Mutating a minibinder against Vibrio DNA polymerase III subunit psi

The target, DNA polymerase III subunit psi from Vibrio: MSNQELTYLDEMGIQAYQLSHPDRLHGYSFEGITLPTECKLLLVSPQLPSGATAKLFENILKTVNLTLNDARHLEPEQLPQLNNHSLDWVWFADCAIQEGLSDKVLHSASLANIDGNQAEKRALWQQIQALK

The starting binder, 67 residues long: GESEKERFERLFNGLSKRDREYLKDALKFFKNGIITESEMLNAIRKKLGPLKSEEDAKKFKKYLEAQ

Predicted starting complex, target first:
Amino acid sequence: MSNQELTYLDEMGIQAYQLSHPDRLHGYSFEGITLPTECKLLLVSPQLPSGATAKLFENILKTVNLTLNDARHLEPEQLPQLNNHSLDWVWFADCAIQEGLSDKVLHSASLANIDGNQAEKRALWQQIQALK
Amino acid sequence: GESEKERFERLFNGLSKRDREYLKDALKFFKNGIITESEMLNAIRKKLGPLKSEEDAKKFKKYLEAQ
């Protein structure tokens, strides 16, 4: 998935996963959320990365040899609906850690608070170095 | 005598595999804007004690970039 698709997702995409089931208008879907097989990293945060925060997200992914196509975003409230998955990383930004999603867990402030804050970037660097 | 490049190669190859990978990853973090040049140079000086000066650490960073 390209940078253009992530930009599109800023406006409609990842949140559309959350709301795009046809059955939503007529009742509950029991299928839940299934991540694409290429998804190696799940970002869990209250807000979808956009603009400068999407660029920061992309740059951080590059440090672990991932591209935006290898990542998806969910809000914390959506995790109970998440189906079986095979994640290399889960990143909780501006929300509490939830266990059981991956052995490699990153925890930080929001991407907006990390952007322009060198201490927050350094803390994230230390977590990534410890888990590689 | 030993050229600067030969000295840097010897120092780098004398590190453990873990420390070599640490420095390569630090460079990647610097290139992607996650850490500053100062933080990158400090990482070099910490792992390569003989490179104490900022100028020597900068030269070594250029050597790493060329690898």

The site is mostly helical and spans two stretches of the target, L56 to N65 and Q118 to K132. It includes nonpolar residues such as I60, W125 and I128 and basic ones such as K62, R122 and K132. The binder faces it with helix 2, the following loop and the beginning of helix 3. All structures and effects on binding here are a prediction model's best guesses, and none has been measured.

Every mutation is in the binder. Each mutant is built on, and compared with, the best design so far, called the reference.

1. What do K28Q, F29T and N32T together do to affinity for the target? Result: They are predicted to lower it sharply, and the mutant cannot be placed reliably. In the reference, these helix 2 residues all face the target: K28 hydrogen-bonds to its N65 and K62 backbone, F29 lies against its T63, W125 and I128, and N32 touches its N59 and K62. Threonine is too small to replace a phenyl ring and favors helices poorly, though no single mutation can be blamed.

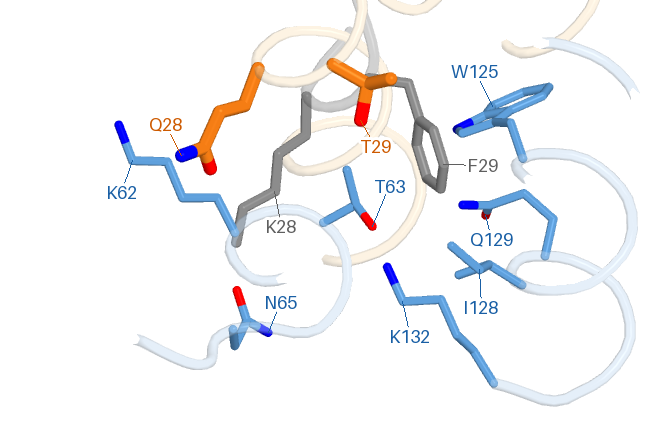
F29T and K28Q near target K62, T63, N65, W125 and I128, with old side chains in gray, new ones in orange and target residues in blue. Throughout, dashed lines are the polar contacts of just the one model drawn; only those that persist from model to model count as bonds in the text.

2. Is the K28H, G33Y mutant worth synthesizing if the goal is tighter binding? Result: No, it is predicted to bind far worse, with no dependable placement. Histidine lacks the reach that lets K28 hydrogen-bond to the target, and tyrosine adds bulk in the loop, where G33 only grazes target K121. Either could be responsible.

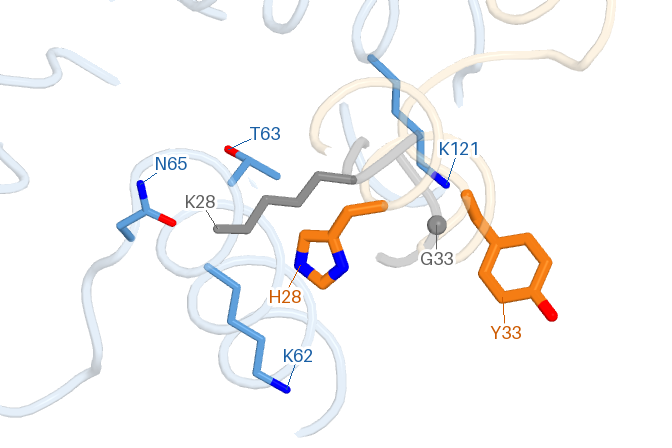
K28H and G33Y beside target K62, T63, N65 and K121.

3. Were the binder to carry D25G, how would it fare against the reference? Result: Likely far worse, and its position on the target becomes uncertain. D25, in helix 2, forms a salt bridge with target K132. Glycine removes the charge and tends to loosen a helix, and both effects may contribute.

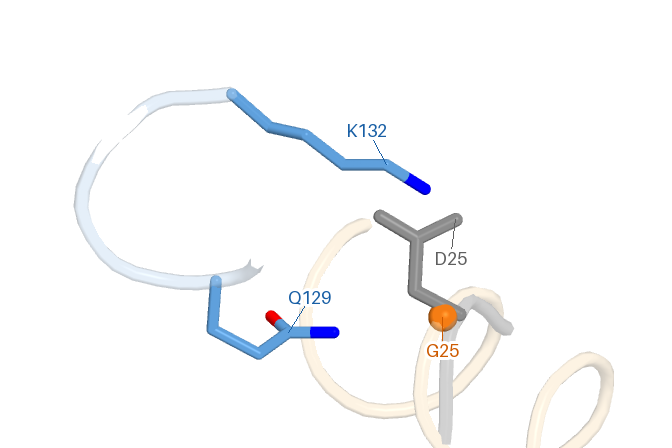
D25G near target Q129 and K132, with the mutant overlaid on the reference pose.

4. How does affinity respond to D25L, F29Y and I34A? Result: It is predicted to fall steeply, and no trustworthy complex emerges. Leucine cannot form the salt bridge with target K132, and tyrosine brings a hydroxyl toward a largely nonpolar patch. Alanine removes most of the loop side chain that rests against target N59, I60 and K121. These possible costs cannot be separated.

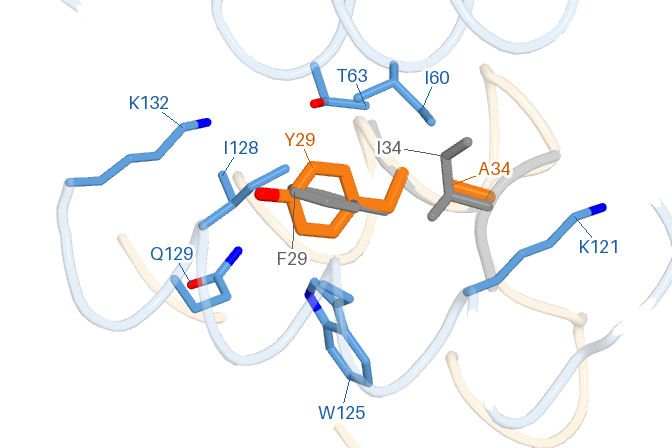
F29Y and I34A near target I60, T63, K121, W125 and I128, with the mutant overlaid on the reference pose.

5. Is G33V worth making for tighter binding? Result: No, predicted binding is much weaker, and the model cannot settle on a placement. G33 hardly meets the target, so lost contact is a poor explanation. Glycine permits backbone turns that other residues resist, and the loop may need that freedom or lack room for a side chain. Either would also fit the mutant carrying G33Y.

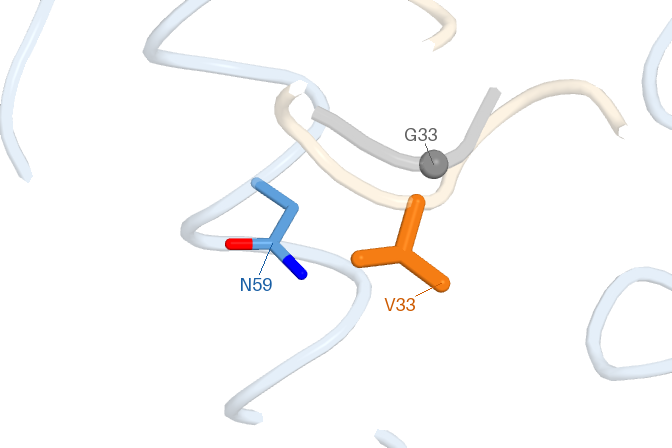
G33V beside target N59.

6. With D25E and F29Y, how would the binder compare with the reference? Result: Likely far worse, with no reliable binding geometry. Both mutations look conservative, since one keeps the acid and the other the ring. Yet a longer acid may meet target K132 awkwardly, or the added hydroxyl may fit badly among target T63, W125 and I128.

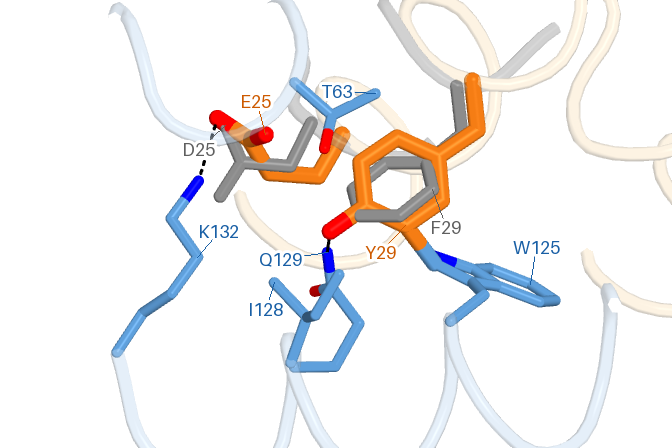
F29Y and D25E beside target T63, W125, I128 and K132.

7. What happens to affinity with D25W and F29R? Result: The prediction is a large drop, with the binder's location left in doubt. Tryptophan gives up the charge pairing with target K132, while arginine puts a charge where F29 covers target W125 and I128. Both are plausible mismatches, though their shares are unknown.

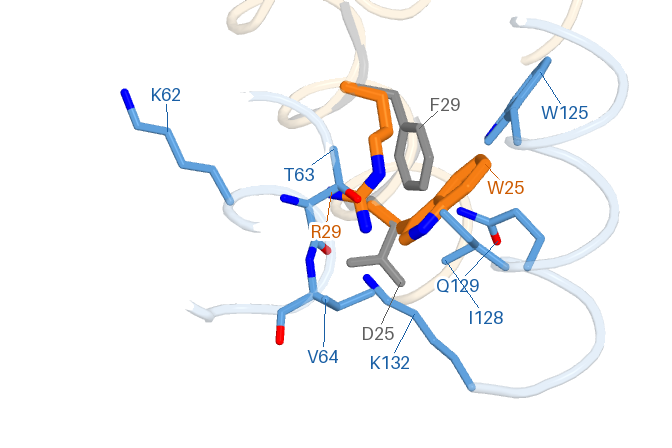
D25W and F29R near target T63, W125, I128 and K132, with the mutant overlaid on the reference pose.

8. Would a mutant with D25A and I34L repay synthesis? Result: No, it is expected to bind far worse. The binder is modelled in a different pose, with A25 against target Y8 and the L34 backbone hydrogen-bonded to target R24. Losing the K132 salt bridge or reshaping the loop side chain may undermine the original fit, and the new contacts do not appear to compensate.

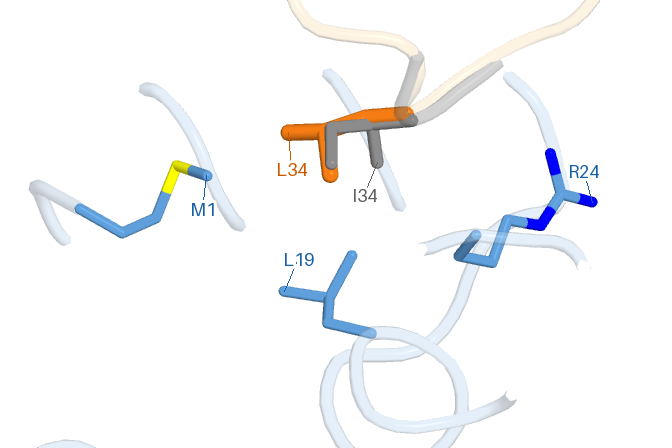
I34L near target M1, L19 and R24, with the reference binder overlaid on the mutant's pose.

9. Were the binder to carry K28I, F29Y and I34T, how would it fare? Result: Likely far worse than the reference, and in another pose. I28 brushes target L68, Y29 lies against target L48, P49 and L68, and T34 meets target L68, R72 and H73. Isoleucine cannot make the side-chain hydrogen bonds of K28, and the other two mutations add polarity to nonpolar side chains, so any of them could disfavor the original site.

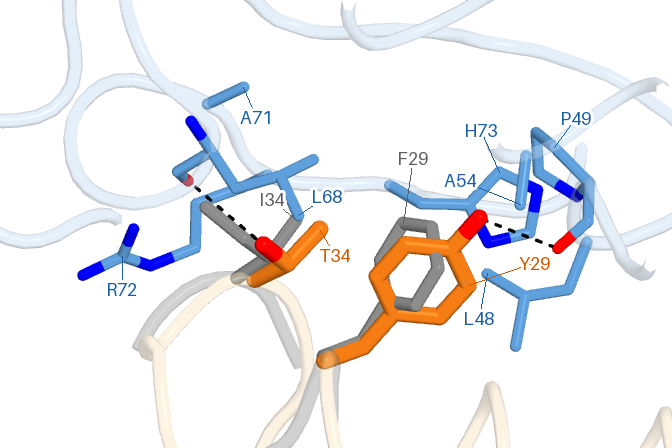
I34T and F29Y near target L48, P49, L68, R72 and H73, with the reference binder overlaid on the mutant's pose.

10. What does E39D do to affinity? Result: It is predicted to raise it, and this mutant becomes the reference. The shorter acid in helix 3 keeps the salt bridge with target R122 but loses the hydrogen bond to target Q118, while binder N32 loses touch with target N59. The contacts do not explain the gain. Perhaps aspartate, being less flexible, gives up less freedom when it pairs with the arginine.

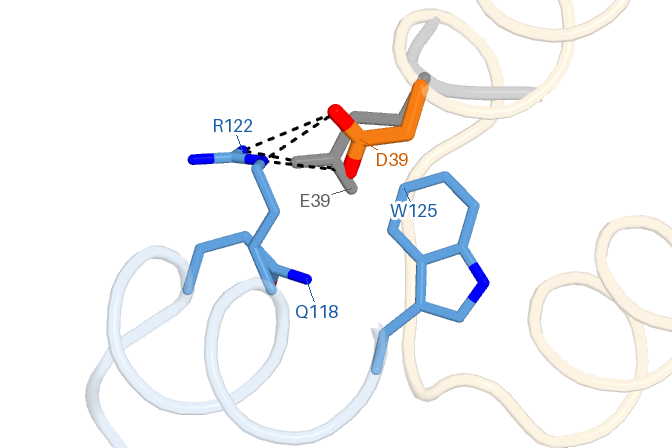
E39D beside target Q118, R122 and W125.

11. Is the K24I, N32Y mutant worth synthesizing for tighter binding? Result: Likely yes, as predicted binding improves, and both mutations are carried forward. Y32 reaches target N59 as well as K62, whereas N32 in the reference touches only K62. Binder Y22 and F29 also gain contact with target Q129. Position 24 has no lasting contact before or after, but it could act through helix 2, so the credit stays with the pair.

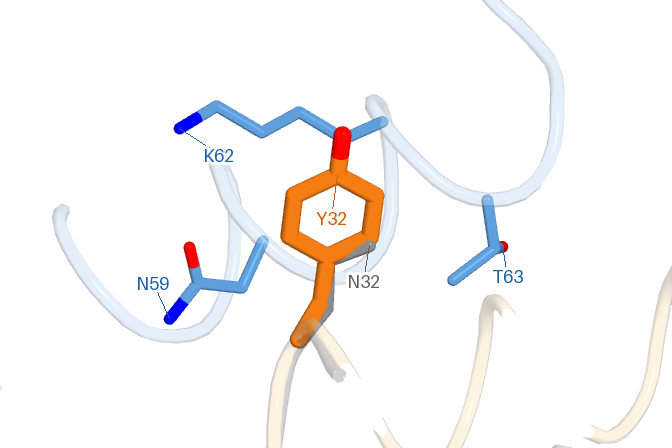
N32Y beside target N59, K62 and T63.

12. How would a binder with Y32N, D39E and M40F compare with the reference? Result: Likely far worse. N32 still touches target N59 and K62, and E39 keeps the R122 salt bridge and hydrogen-bonds to target Q118, although binder F29 loses target Q129. These contacts hardly explain so large a drop. D39E undoes an earlier gain, and F40, which like M40 stays off the target, might disturb the binder's own packing.

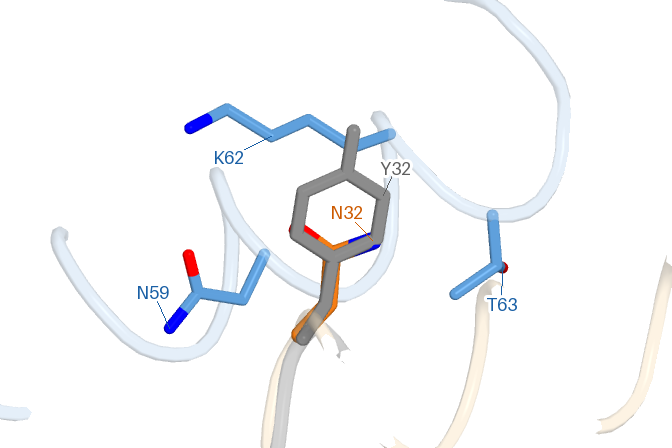
Y32N beside target N59, K62 and T63.

13. What effect does L48I have on affinity? Result: It is predicted to leave it about unchanged, so the reference stays. This loop position makes no sustained contact with the target as either residue, and the swap preserves size and nonpolar character.

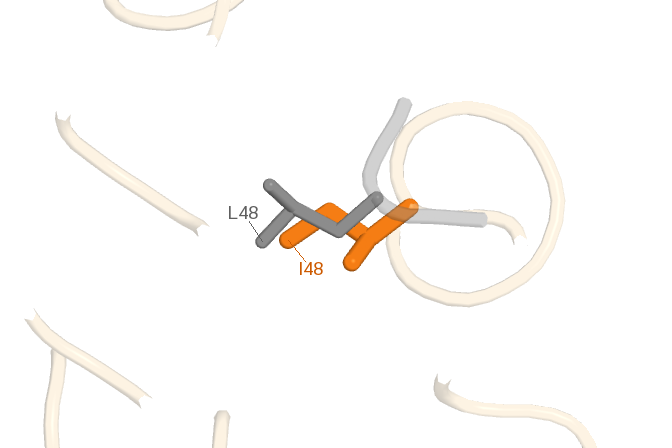
L48I, with no target residue close enough to be drawn.

14. Is it worth making the mutant with F8A, A26S and L48I? Result: Likely yes, since it is predicted to bind better, and it becomes the reference with all three mutations. In helix 2, A26 simply rests against target W125. S26 keeps that contact, and its small hydroxyl adds hydrogen bonds to target W125 and Q129. Binder D39 also gains a hydrogen bond to target Q118. Serine is a plausible source of the gain, given that L48I alone changes little, but F8A in helix 1, although off the interface, cannot be ruled out.

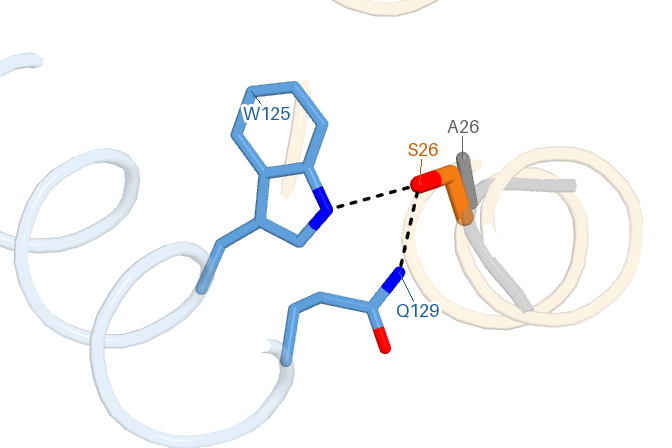
A26S beside target W125 and Q129.

15. Were the binder to carry Y32N alone, how would it fare? Result: Likely on par with the reference, which keeps Y32. Asparagine still touches target N59 and K62, losing only a backbone hydrogen bond to N59. The ring therefore seems dispensable in this background, which cautions against crediting it for the gain in mutant 11 or blaming its removal for the drop in mutant 12.

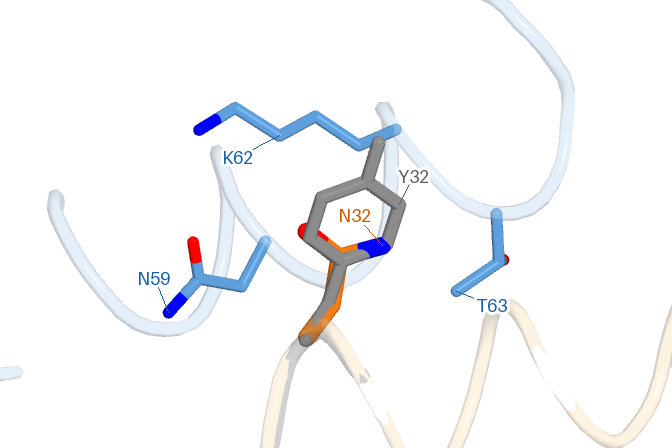
Y32N near target N59, K62 and T63.

16. What do S26Y, T36N and D39I do to affinity? Result: They are predicted to reduce it greatly, leaving no credible placement. Tyrosine is probably too large for the spot where S26 meets target W125 and Q129. Asparagine alters the loop residue lying against target Q118, and isoleucine cannot form a salt bridge with target R122. Any of these might account for the drop.

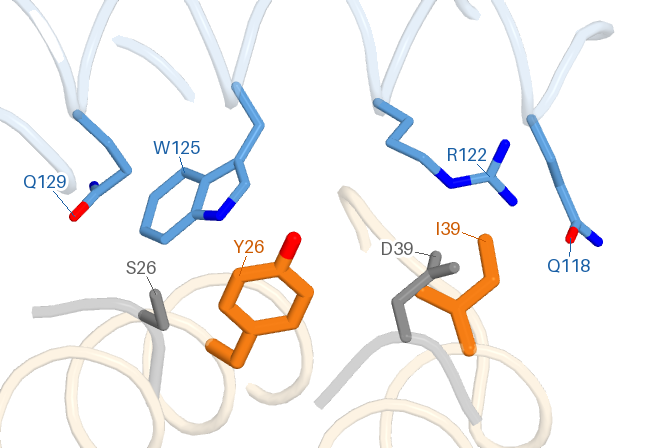
D39I and S26Y beside target Q118, R122, W125 and Q129.

17. Is D39N worth synthesizing if the aim is tighter binding? Result: No, it is expected to bind far worse, and the model finds no convincing arrangement. D39 pairs with target R122, hydrogen-bonds to target Q118 and touches target W125. Asparagine has nearly the same shape and can still hydrogen-bond, but it is neutral. That points to the negative charge as the key property, consistent with both D39 and E39 forming the salt bridge.

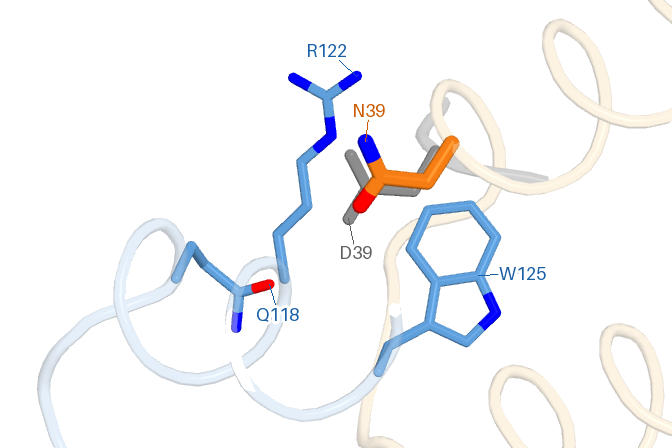
D39N beside target Q118, R122 and W125.

18. With K28R, I34E and I35M, how would the binder stand against the reference? Result: Likely far worse. R28 hydrogen-bonds to the target's K62 backbone instead of N65, and M35 touches target W125 as I35 does. E34 gains a salt bridge with target K121 and a hydrogen bond to target N59, but it loses target I60 and the backbone hydrogen bond to Q118, and sits near the like charge of target D115. Binder Y22 and S26 also lose hydrogen bonds to target Q129. The new polar contacts may not repay these costs, though no mutation is isolated.

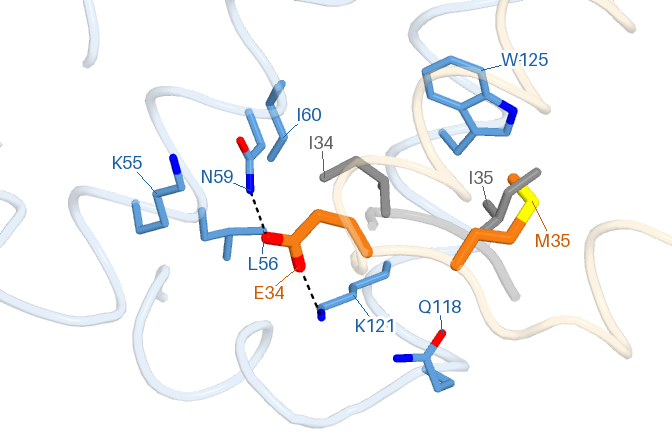
I34E and I35M beside target L56, N59, I60, Q118, K121 and W125.

The best design overall is mutant 14, which carries F8A, K24I, A26S, N32Y, E39D and L48I. It is predicted to bind far better than the starting binder, and its interface is modelled with confidence.

Its sequence: GESEKERAERLFNGLSKRDREYLIDSLKFFKYGIITESDMLNAIRKKIGPLKSEEDAKKFKKYLEAQ

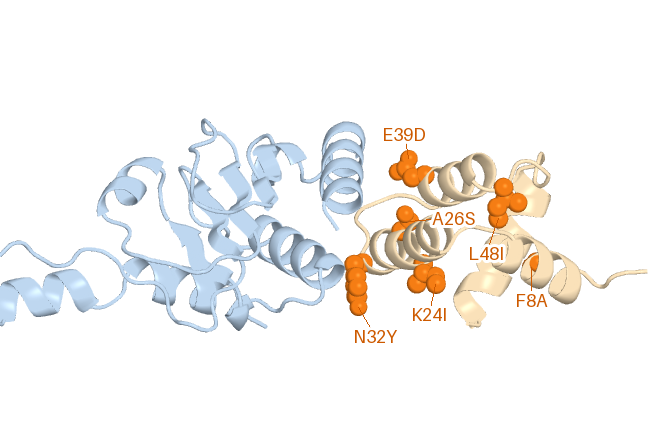
The whole final complex, with the target in pale blue, the binder in pale orange and side chains that differ from the start as orange spheres.

What does this target want from a binder? The predictions favor nonpolar contact around target W125, flanked by acids that meet the target's basic residues. Single mutations give the clearest guidance: an acid at binder position 39 for target R122, preferably aspartate; aspartate over glycine at 25, facing target K132; and glycine over valine in the loop at 33.

Evidence from combined mutations is less certain. It favors keeping binder F29 against target T63, W125 and I128, I34 against target N59 and I60, and K28 within reach of target N65. A small hydroxyl at binder position 26 appears to suit target W125 and Q129. Binder Y22, I35, T36 and A43 complete the modelled interface, while position 32 accepts tyrosine or asparagine and position 48 leucine or isoleucine.

The predictions argue against neutralizing either acid or adding a side chain at 33 and, more tentatively, against bulk at 26 or polarity at 29 and 34.